# Mutating a minibinder against Hydra METTL10

The target is the protein-lysine N-methyltransferase METTL10 from Hydra vulgaris.

Target sequence: MMEEFSSSKLGTESFWDDFYSKELSNFKENKDEGEIWFGHSRMMKVVDWLFNCKQINPLSSVIDIGSGNGAFLLELAQKGFSSLYGIDYSQNAVDLSISIALSQGKVISYKQADFLDQDSIRFSTADESEVSMFDVCHDKGTYDAISLRDDAAEARKKYLNTLSKISKSLFVITSCNWTLEELKTHFKEFFEFVAHIPAPSFQFGGKSGSTVSTAIFCKLSTS

Starting minibinder: MLDEKLRQALRKLIEKIVKFMKKNPGSRINKLEVFGMIREVFYEYVKKLGHDDYEDRKEVREYVDVYGERFAAAIISMLRRLRREEDDD

This is the structural model for those sequences.
């Protein structure tokens, strides 16, 4: 038995849909865009890393897996990225992110989709072409959430299968539950580890504690 | 002069941490659950206030943005220490 987590409500679709129903109501009433899981500062380190990355440019396509309120993609749009896509299983999250993007005048393509169903990851462009592969695939917390499902092991296999089919180059993941070494092991079939984004450690009682790991992978070349 | 409302939220967070530890003594620490419990406590607290919820909610959200990860790190460190002490028994 690999190092699995016990299932929890955070692995359920109903939890996240209910969560985003409340967040959407708060935005409609108060223009409150909502929470940024793992904090704004950590998210911006990823945004800045991508902005300065030589392997991509602002025309590179980016998909956010489990995009939530869209905060990550909004920050990329602010940096001039123009090919931005987000998916979330929750229609409420999608409605929230669309509403926030509209309020800021940002053009981002959002779609309700189950990432574990590889056939659902496609977008139509304005010229009627189809986008189903992306230069950058980003995950913050979604891999953690699927790892808390009752069928977590099967869900992770489906995740990797979908990811391998839609990724052109970079995969960036921020995870709180998986260590950097575990992430390297989980994704090695299709991806090579390239870098990690350092995080501040918190000292308490003489021990260093980090809450999350951010890993950057590059798609392996096919022969 | 601590805000009594904040003290109540912190007490509830401590209770949830203790319940989490007792419910899952041998399972791997679920850090996403810790992040969720911190957030849930603050939202429940703001919701129970009933009025001025947006202003209080915005202030709490800004507080969680600055300090939430520090709370999570401290809680995770405490959980690891308590589990090590149980293993030493």
């Amino acid at each position: 038995m690999m190092e699995e987590f016990s299932s929890s409500k955070l692995g359920t679709e109903s939890f996240w849909d209910d969560f985003y129903s409340k967040e959407l109501s708060n935005f409609k009433e108060n223009k409150d865009e909502g929470e940024i899981w793992f904090g704004h500062s950590r998210m911006m380190k990823v945004v800045d890393w991508l902005f300065n990355c030589k392997q991509i440019n602002p025309l590179s396509s980016v998909i956010d897996i489990g995009s939530g309120n869209g905060a990550f993609l909004l920050e990329l749009a602010q940096k001039g990225f123009s090919s931005l896509y987000g998916i979330d299983y929750s229609q409420n999250a999608v409605d929230l992110s669309i509403s926030i993007a509209l309020s800021q005048g940002k053009v981002i393509s959002y779609k309700q989709a189950d990432f574990l169903d590889q056939d659902s990851i496609r977008f139509s462009t304005a010229d009627e072409s189809e986008v189903s592969m992306f230069d950058v695939c980003h995950d913050k917390g979604t891999y953690d959430a699927i790892s808390l499902r009752d069928d977590a092991a099967e869900a992770r296999k489906k995740y990797l299968n979908t990811l391998s089919k839609i990724s052109k180059s970079l995969f960036v993941i921020t995870s709180c539950n998986w260590t950097l070494e575990e992430l390297k092991t989980h994704f090695k079939e299709f991806f090579e580890f390239v870098a990690h984004i350092p995080a501040p450690s918190f000292q308490f009682g003489g021990k260093s504690g980090s809450t999350v790991s951010t890993a950057i992978f590059c798609k392996l070349s096919t022969s | 002069m601590l805000d009594e409302k904040l003290r109540q939220a912190l007490r509830k967070l401590i209770e949830k941490i203790v319940k989490f530890m007792k419910k899952n003594p041998g399972s791997r620490i679920n850090k996403l659950e810790v992040f969720g419990m911190i957030r849930e406590v603050f939202y429940e607290y703001v919701k129970k206030l009933g009025h001025d919820d947006y202003e209080d909610r915005k202030e709490v959200r800004e507080y969680v943005d600055v300090y939430g990860e520090r709370f999570a790190a401290a809680i995770i460190s405490m959980l690891r220490r308590l589990r090590r002490e149980e293993d030493d028994d």

All structures and binding outcomes here are computed predictions, not measurements.

## 1. Y54L

Y54L makes no appreciable difference to the calculation. Binder Tyr54, in helix 3, rests against target Asn30 and Asp32, and leucine reaches the same residues, so the aromatic ring and hydroxyl appear dispensable. The starting design remains the running best.

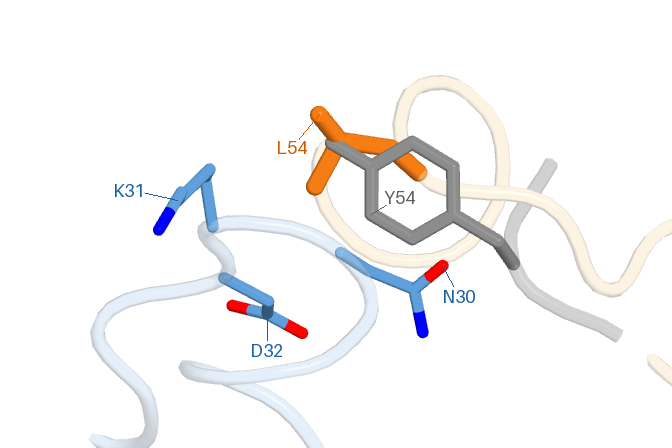
Y54L beside target Asn30, Lys31 and Asp32, with the old side chain gray, the new one orange and target residues blue. These views use one predicted model apiece and draw its polar contacts as dashes; some don't hold up in repeat predictions, and the text doesn't count them.

## 2. G36Y + E62K

G36Y + E62K is a predicted gain. Binder Gly36, in helix 2, only grazes target Trp37, whereas tyrosine lies against Leu10, Phe15, Phe19 and Trp37. Binder position 62 makes no lasting contact as either residue. Elsewhere, binder Ile76 gains target Thr211, while Leu32 and Arg39 lose target Trp37 and Tyr43 loses target Glu35.

Covering a hydrophobic, largely aromatic patch with a ring is the likely benefit, although G36Y is not tested alone. Both mutations enter the running best.

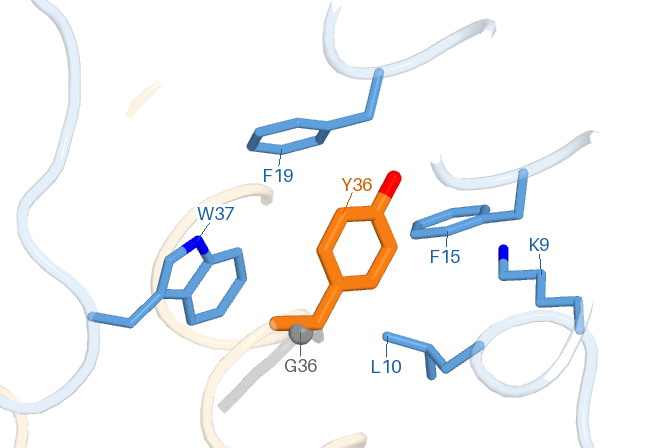
G36Y among target Lys9, Leu10, Phe15, Phe19 and Trp37.

## 3. Y54K + D88A

The calculation is indifferent to Y54K + D88A. Binder Lys54 gives up the tyrosine's packing with target Asn30 and Asp32, keeping just a brush with Asn30, and position 88 stays out of the interface. Contact at 54 seems to matter little. Neither mutation is kept here.

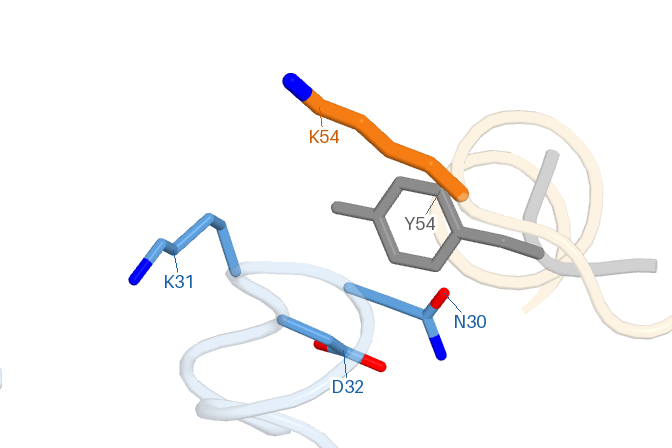
Y54K near target Asn30, Lys31 and Asp32.

## 4. L32F + R39L + R61N + R81P

This mutant is disfavored by the calculation. Binder Leu32, in helix 2, nestles among target Leu10, Phe38, Asp144, Ala145, Leu148 and Cys176. Phenylalanine keeps these contacts and adds Trp16 and Trp37. However, binder Leu39 forfeits the arginine's salt bridges to target Glu23 and Glu35, and Asn61 forfeits the bridge to target Asp32. Pro81 puts a poor helix former into the binder's helix 3.

Lost charge pairing or a strained helix could outweigh the added packing, but the causes cannot be separated. The mutant is dropped.

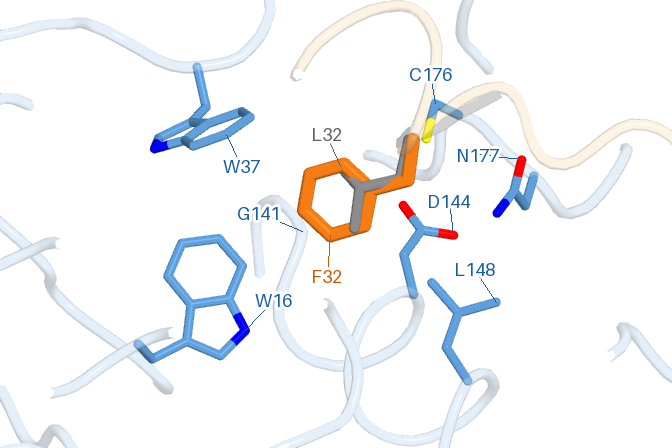
L32F among target Trp16, Trp37, Asp144, Leu148, Cys176 and Asn177.

## 5. F20K + S27E + Y54K + R61K

The calculation favors F20K + S27E + Y54K + R61K. In a binder loop, Glu27 keeps the serine's hydrogen bond to target Ser6 and adds packing against it. Binder Lys61 preserves the arginine's salt bridge to target Asp32 and its contacts with Gly34 and Glu35. Lys54 again withdraws to a light touch on target Asn30, and position 20, in helix 1, has no persistent contact before or after.

These modest changes do not clearly explain the gain, and no single mutation can be credited. All four join the running best.

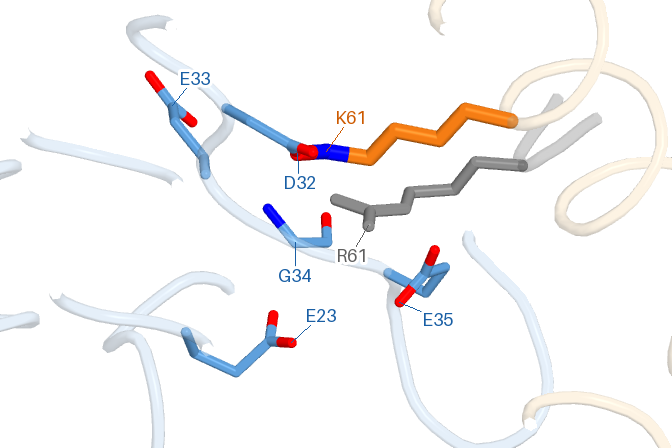
R61K near target Glu23, Asp32, Gly34 and Glu35.

## 6. E33D

E33D leaves predicted binding essentially unchanged. Binder Glu33, in helix 2, only skims target Leu10, and the shorter aspartate does the same with the same charge. The running best keeps Glu33.

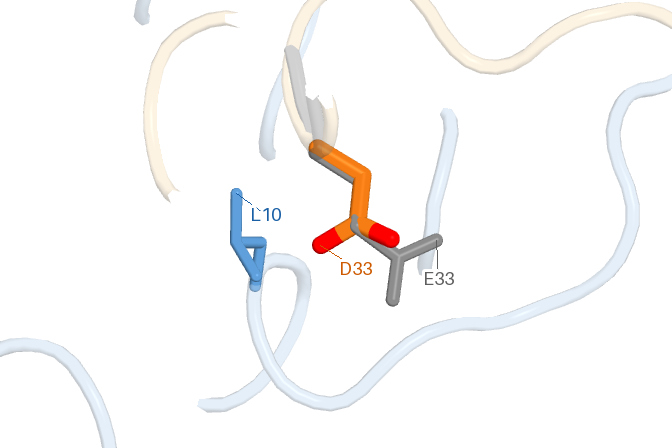
E33D next to target Leu10.

## 7. D56N + A74G + S77Y + R80Q

Neither a gain nor a loss is predicted for this mutant of helix 3. Binder Tyr77 does what serine did, touching target Phe204 and hydrogen bonding to its backbone, so the ring finds no new partner. Binder position 74 stays at the fringe of that phenylalanine, Gln80 loses a faint contact with target Ser210, and position 56 remains uninvolved. Nothing is carried forward.

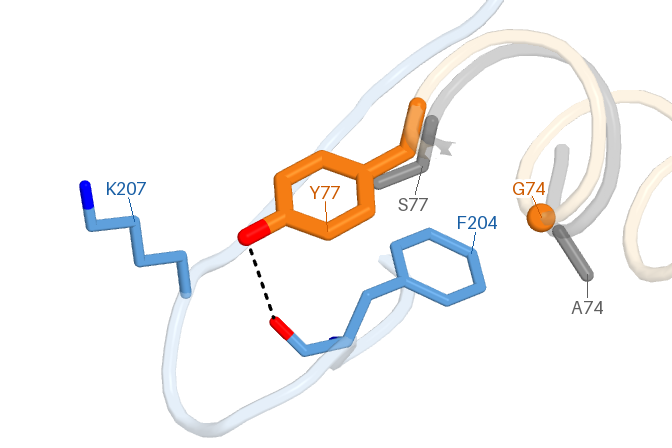
S77Y and A74G beside target Phe204 and Lys207.

## 8. K61I

K61I comes out level with the running best. Binder Lys61 forms a salt bridge with target Asp32 and leans on Gly34 and Glu35, while isoleucine hardly reaches Asp32. Binder Arg39 picks up packing with target Glu35. The bridge is evidently expendable here, perhaps because exposed ion pairs compete with water. Lys61 stays.

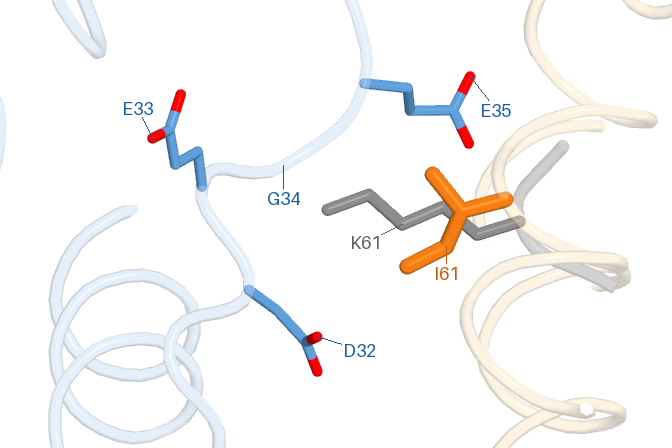
K61I alongside target Asp32, Glu33, Gly34 and Glu35.

## 9. V64E

V64E brings a predicted gain. Binder Val64, in helix 3, touches target Glu35, and glutamate keeps that contact while placing two negative charges close together, normally a penalty. Around it, target Glu35 trades its salt bridge with binder Arg39 for one with Lys61, and binder Asp65 gains packing against target His40.

Glu64 may help position Lys61, one helical turn away, but the contacts do not settle the reason. This mutant becomes the running best.

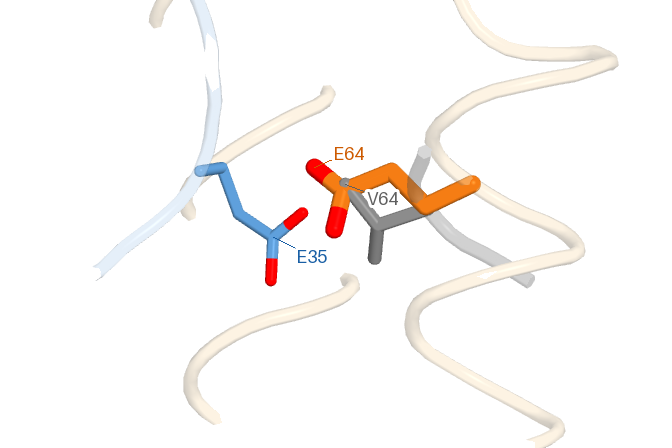
V64E next to target Glu35.

## 10. E69D + R70E

A predicted loss follows from E69D + R70E. Binder Glu69, in helix 3, forms a salt bridge with target Arg42, hydrogen bonds to Thr211 and lies against Phe202. The shorter aspartate retains only the bridge. Binder Glu70 still touches target Phe202 as arginine did, but Ala73 and Ala74 lose target Phe204.

The helix appears to sit less snugly against the target loop carrying these phenylalanines. Both mutations are discarded.

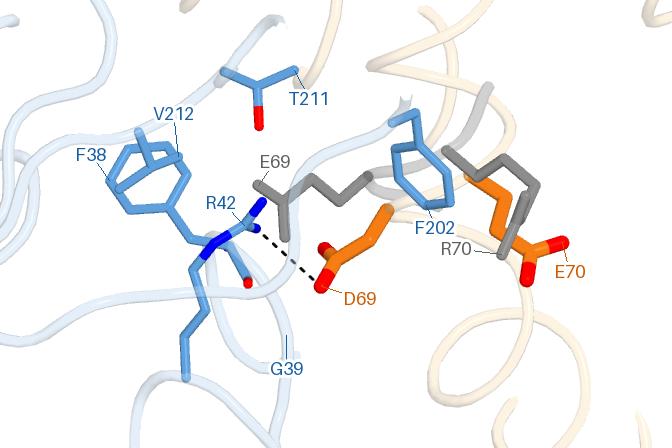
E69D and R70E near target Phe38, Arg42, Phe202, Thr211 and Val212.

## 11. E27D + R57I

E27D + R57I is neutral in the calculation. Binder Asp27 holds the hydrogen bond to target Ser6 without the glutamate's packing, and Ile57 loses the arginine's marginal contact with target Asn30. Neither lost contact seems important, and the running best stands.

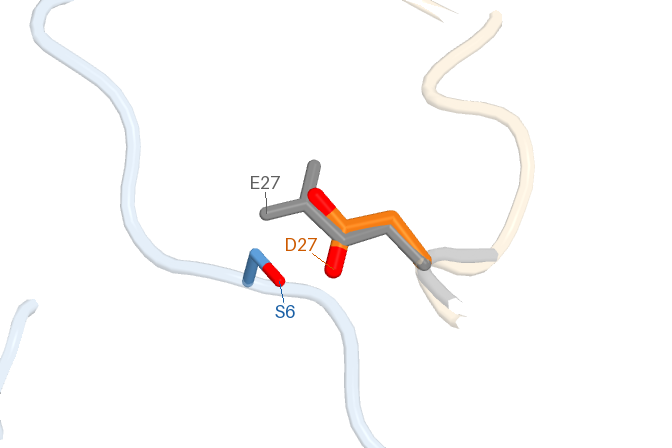
E27D beside target Ser6.

## 12. E69D

On its own, E69D has no clear predicted effect. Binder Asp69 loses target Phe202 but keeps the salt bridge to Arg42 and, this time, the hydrogen bond to Thr211. Either acid can therefore serve, which points to R70E, alone or in combination, as the source of the loss in mutant 10. Glu69 is retained.

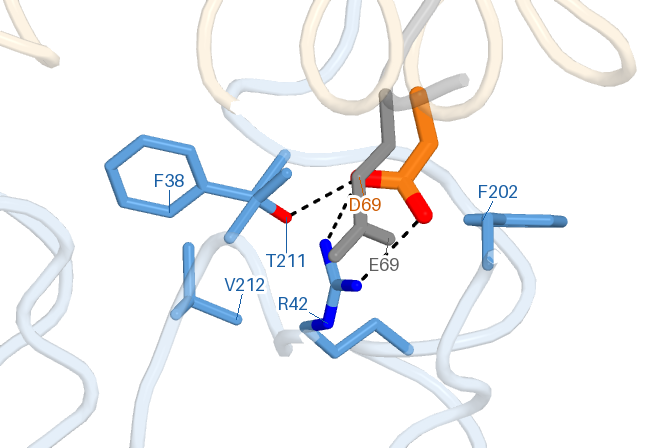
E69D near target Phe38, Arg42, Phe202, Thr211 and Val212.

## 13. R70I

R70I is disfavored by the calculation. Binder Arg70 lies against target Phe202, whereas isoleucine makes no sustained contact and the binder shifts on the target. Binder Phe35 loses target Cys176 and Thr211, and Arg28 loses its hydrogen bond to the backbone of target Glu3. New contacts elsewhere do not compensate.

Since Glu70 still touched the phenylalanine in a disfavored mutant, contact alone may not suffice. Arginine's long chain and positive charge may both suit the aromatic ring. Arg70 stays.

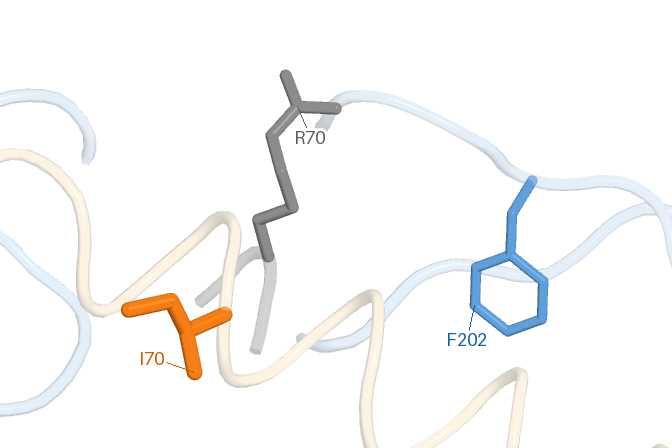
R70I beside target Phe202.

## 14. D88A

Predicted binding holds steady with D88A. Position 88, near the binder's C-terminus, does not engage the target as either residue, consistent with mutant 3. The mutation is not adopted.

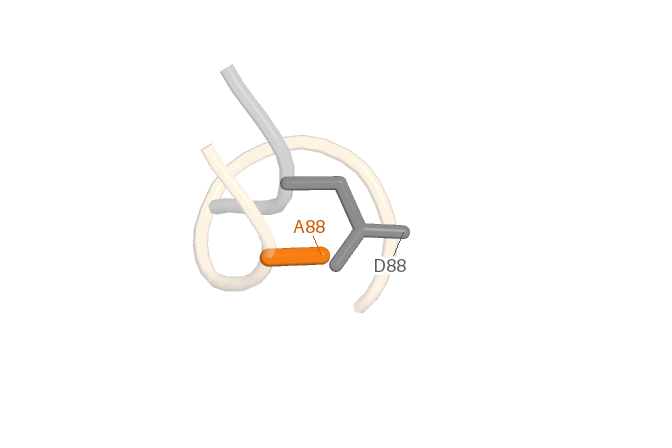
D88A, with no target residue close enough to be drawn.

## 15. I29M + L32K + K61E + A72E

This mutant is a large predicted loss. The calculation cannot place it reliably on the target, so only the old contacts offer clues. L32K puts a charge where leucine sat among target Leu10, Ala145, Leu148 and Cys176, a mostly nonpolar site despite Asp144. K61E turns the partner of target Asp32 and Glu35 into another acid. Binder Ile29 and Ala72 had only glancing contacts.

Charge burial and repulsion are plausible causes, though neither is isolated. The running best is unchanged.

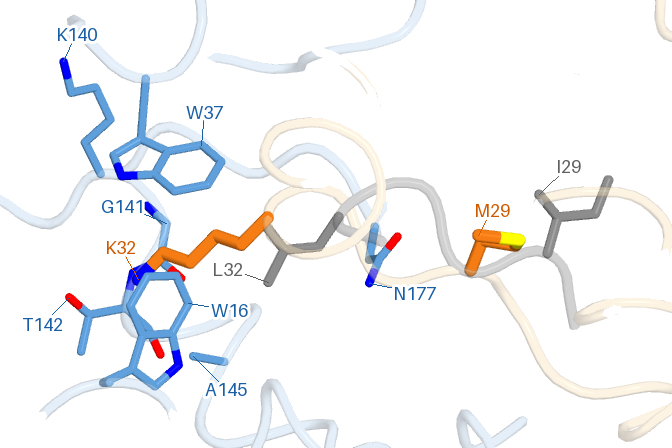
L32K and I29M laid onto the earlier design's pose, near target Trp16, Trp37, Lys140, Ala145 and Asn177.

## 16. L32M

L32M is on a par with the running best in the calculation. Binder Met32 exchanges target Leu10 for Trp16, keeping Asp144, Ala145, Leu148, Cys176 and the backbone hydrogen bond to Asn177. The site seems to accept another flexible hydrophobic side chain of similar size. Leu32 is kept.

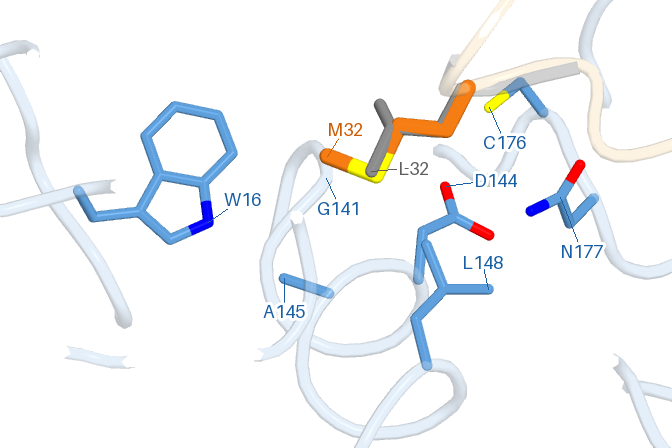
L32M among target Trp16, Asp144, Ala145, Leu148, Cys176 and Asn177.

## 17. F35S + R39E + Y43F + R84K

The calculation disfavors F35S + R39E + Y43F + R84K. Binder Phe35, in helix 2, contacts target Phe38, Cys176, Thr211 and Val212, all of which serine abandons. Binder Glu39 replaces the salt bridge to target Glu23 with like charge near both Glu23 and Glu35. Phe43 gains packing with target Lys22 and Asn26, while Lys84 loses a slight touch on target Lys207.

The vacated hydrophobic site and the charge reversal are the likeliest causes, in unknown proportion. The mutant is set aside.

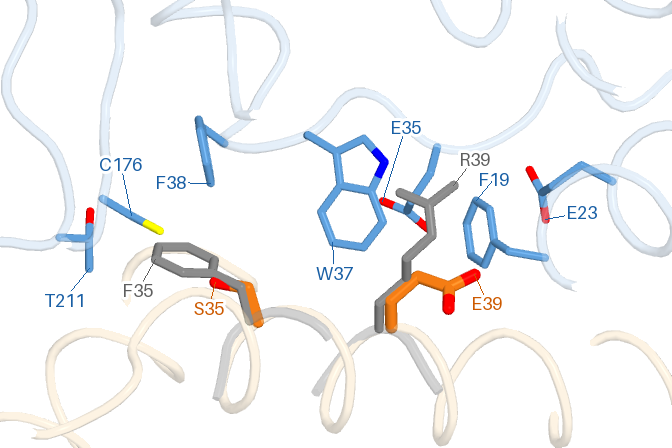
R39E and F35S near target Phe19, Glu23, Glu35, Trp37, Phe38, Cys176 and Thr211.

## 18. E33D + A74G

E33D + A74G yields no notable predicted change. Binder Asp33 again only skims target Leu10, and removing the methyl group of binder Ala74 loosens contact with target Phe204 at little apparent cost. Neither mutation is kept.

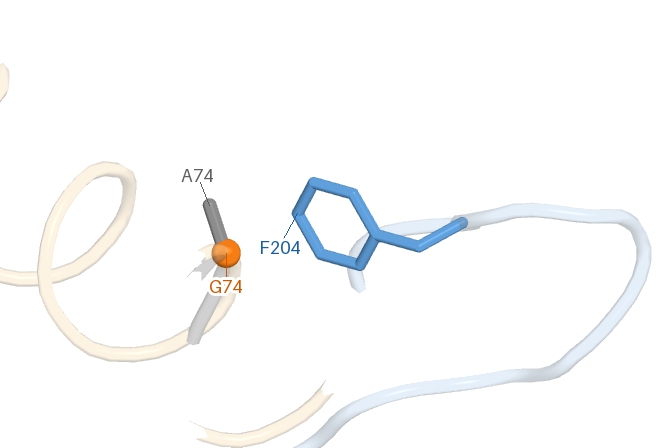
A74G next to target Phe204.

## The best design and what the target wants

The overall best is mutant 9, which carries F20K + S27E + G36Y + Y54K + R61K + E62K + V64E. It has a confidently modelled interface and is a large predicted gain over the start.

Final sequence: MLDEKLRQALRKLIEKIVKKMKKNPGERINKLEVFYMIREVFYEYVKKLGHDDKEDRKEVKKYEDVYGERFAAAIISMLRRLRREEDDD

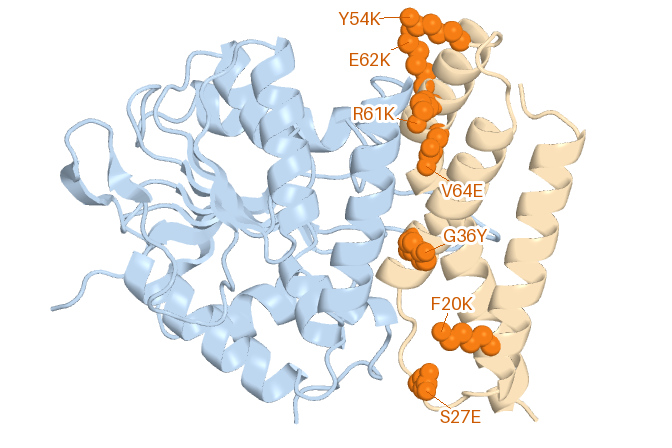
The final complex, with the target pale blue, the binder pale orange and side chains that differ from the start as orange spheres.

The predictions favor a hydrophobic core on binder helix 2: leucine or methionine at 32 against target Ala145, Leu148 and Cys176, phenylalanine at 35 against target Phe38 and Val212, and tyrosine at 36 over target Leu10, Phe15, Phe19 and Trp37. Beside it, binder Arg39 suits the acidic surface around target Glu23. Binder Arg28 pairs with target Glu182, and binder residues 30 to 32 hydrogen bond to target Asn177, although 28, 30 and 31 are never varied.

On binder helix 3, the predictions favor an acid at 69 for target Arg42, arginine at 70 against target Phe202, and glutamate over valine at 64 despite the nearby target Glu35. Binder positions 33, 54, 61 and 88 tolerate the conservative or neutral-side-chain replacements tried singly.

The clearest change to avoid is isoleucine at binder position 70. Lysine at 32, serine at 35, loss of arginine at 39, glutamate at 61 or 70 and proline at 81 also merit caution, though each appears only alongside other mutations in disfavored mutants.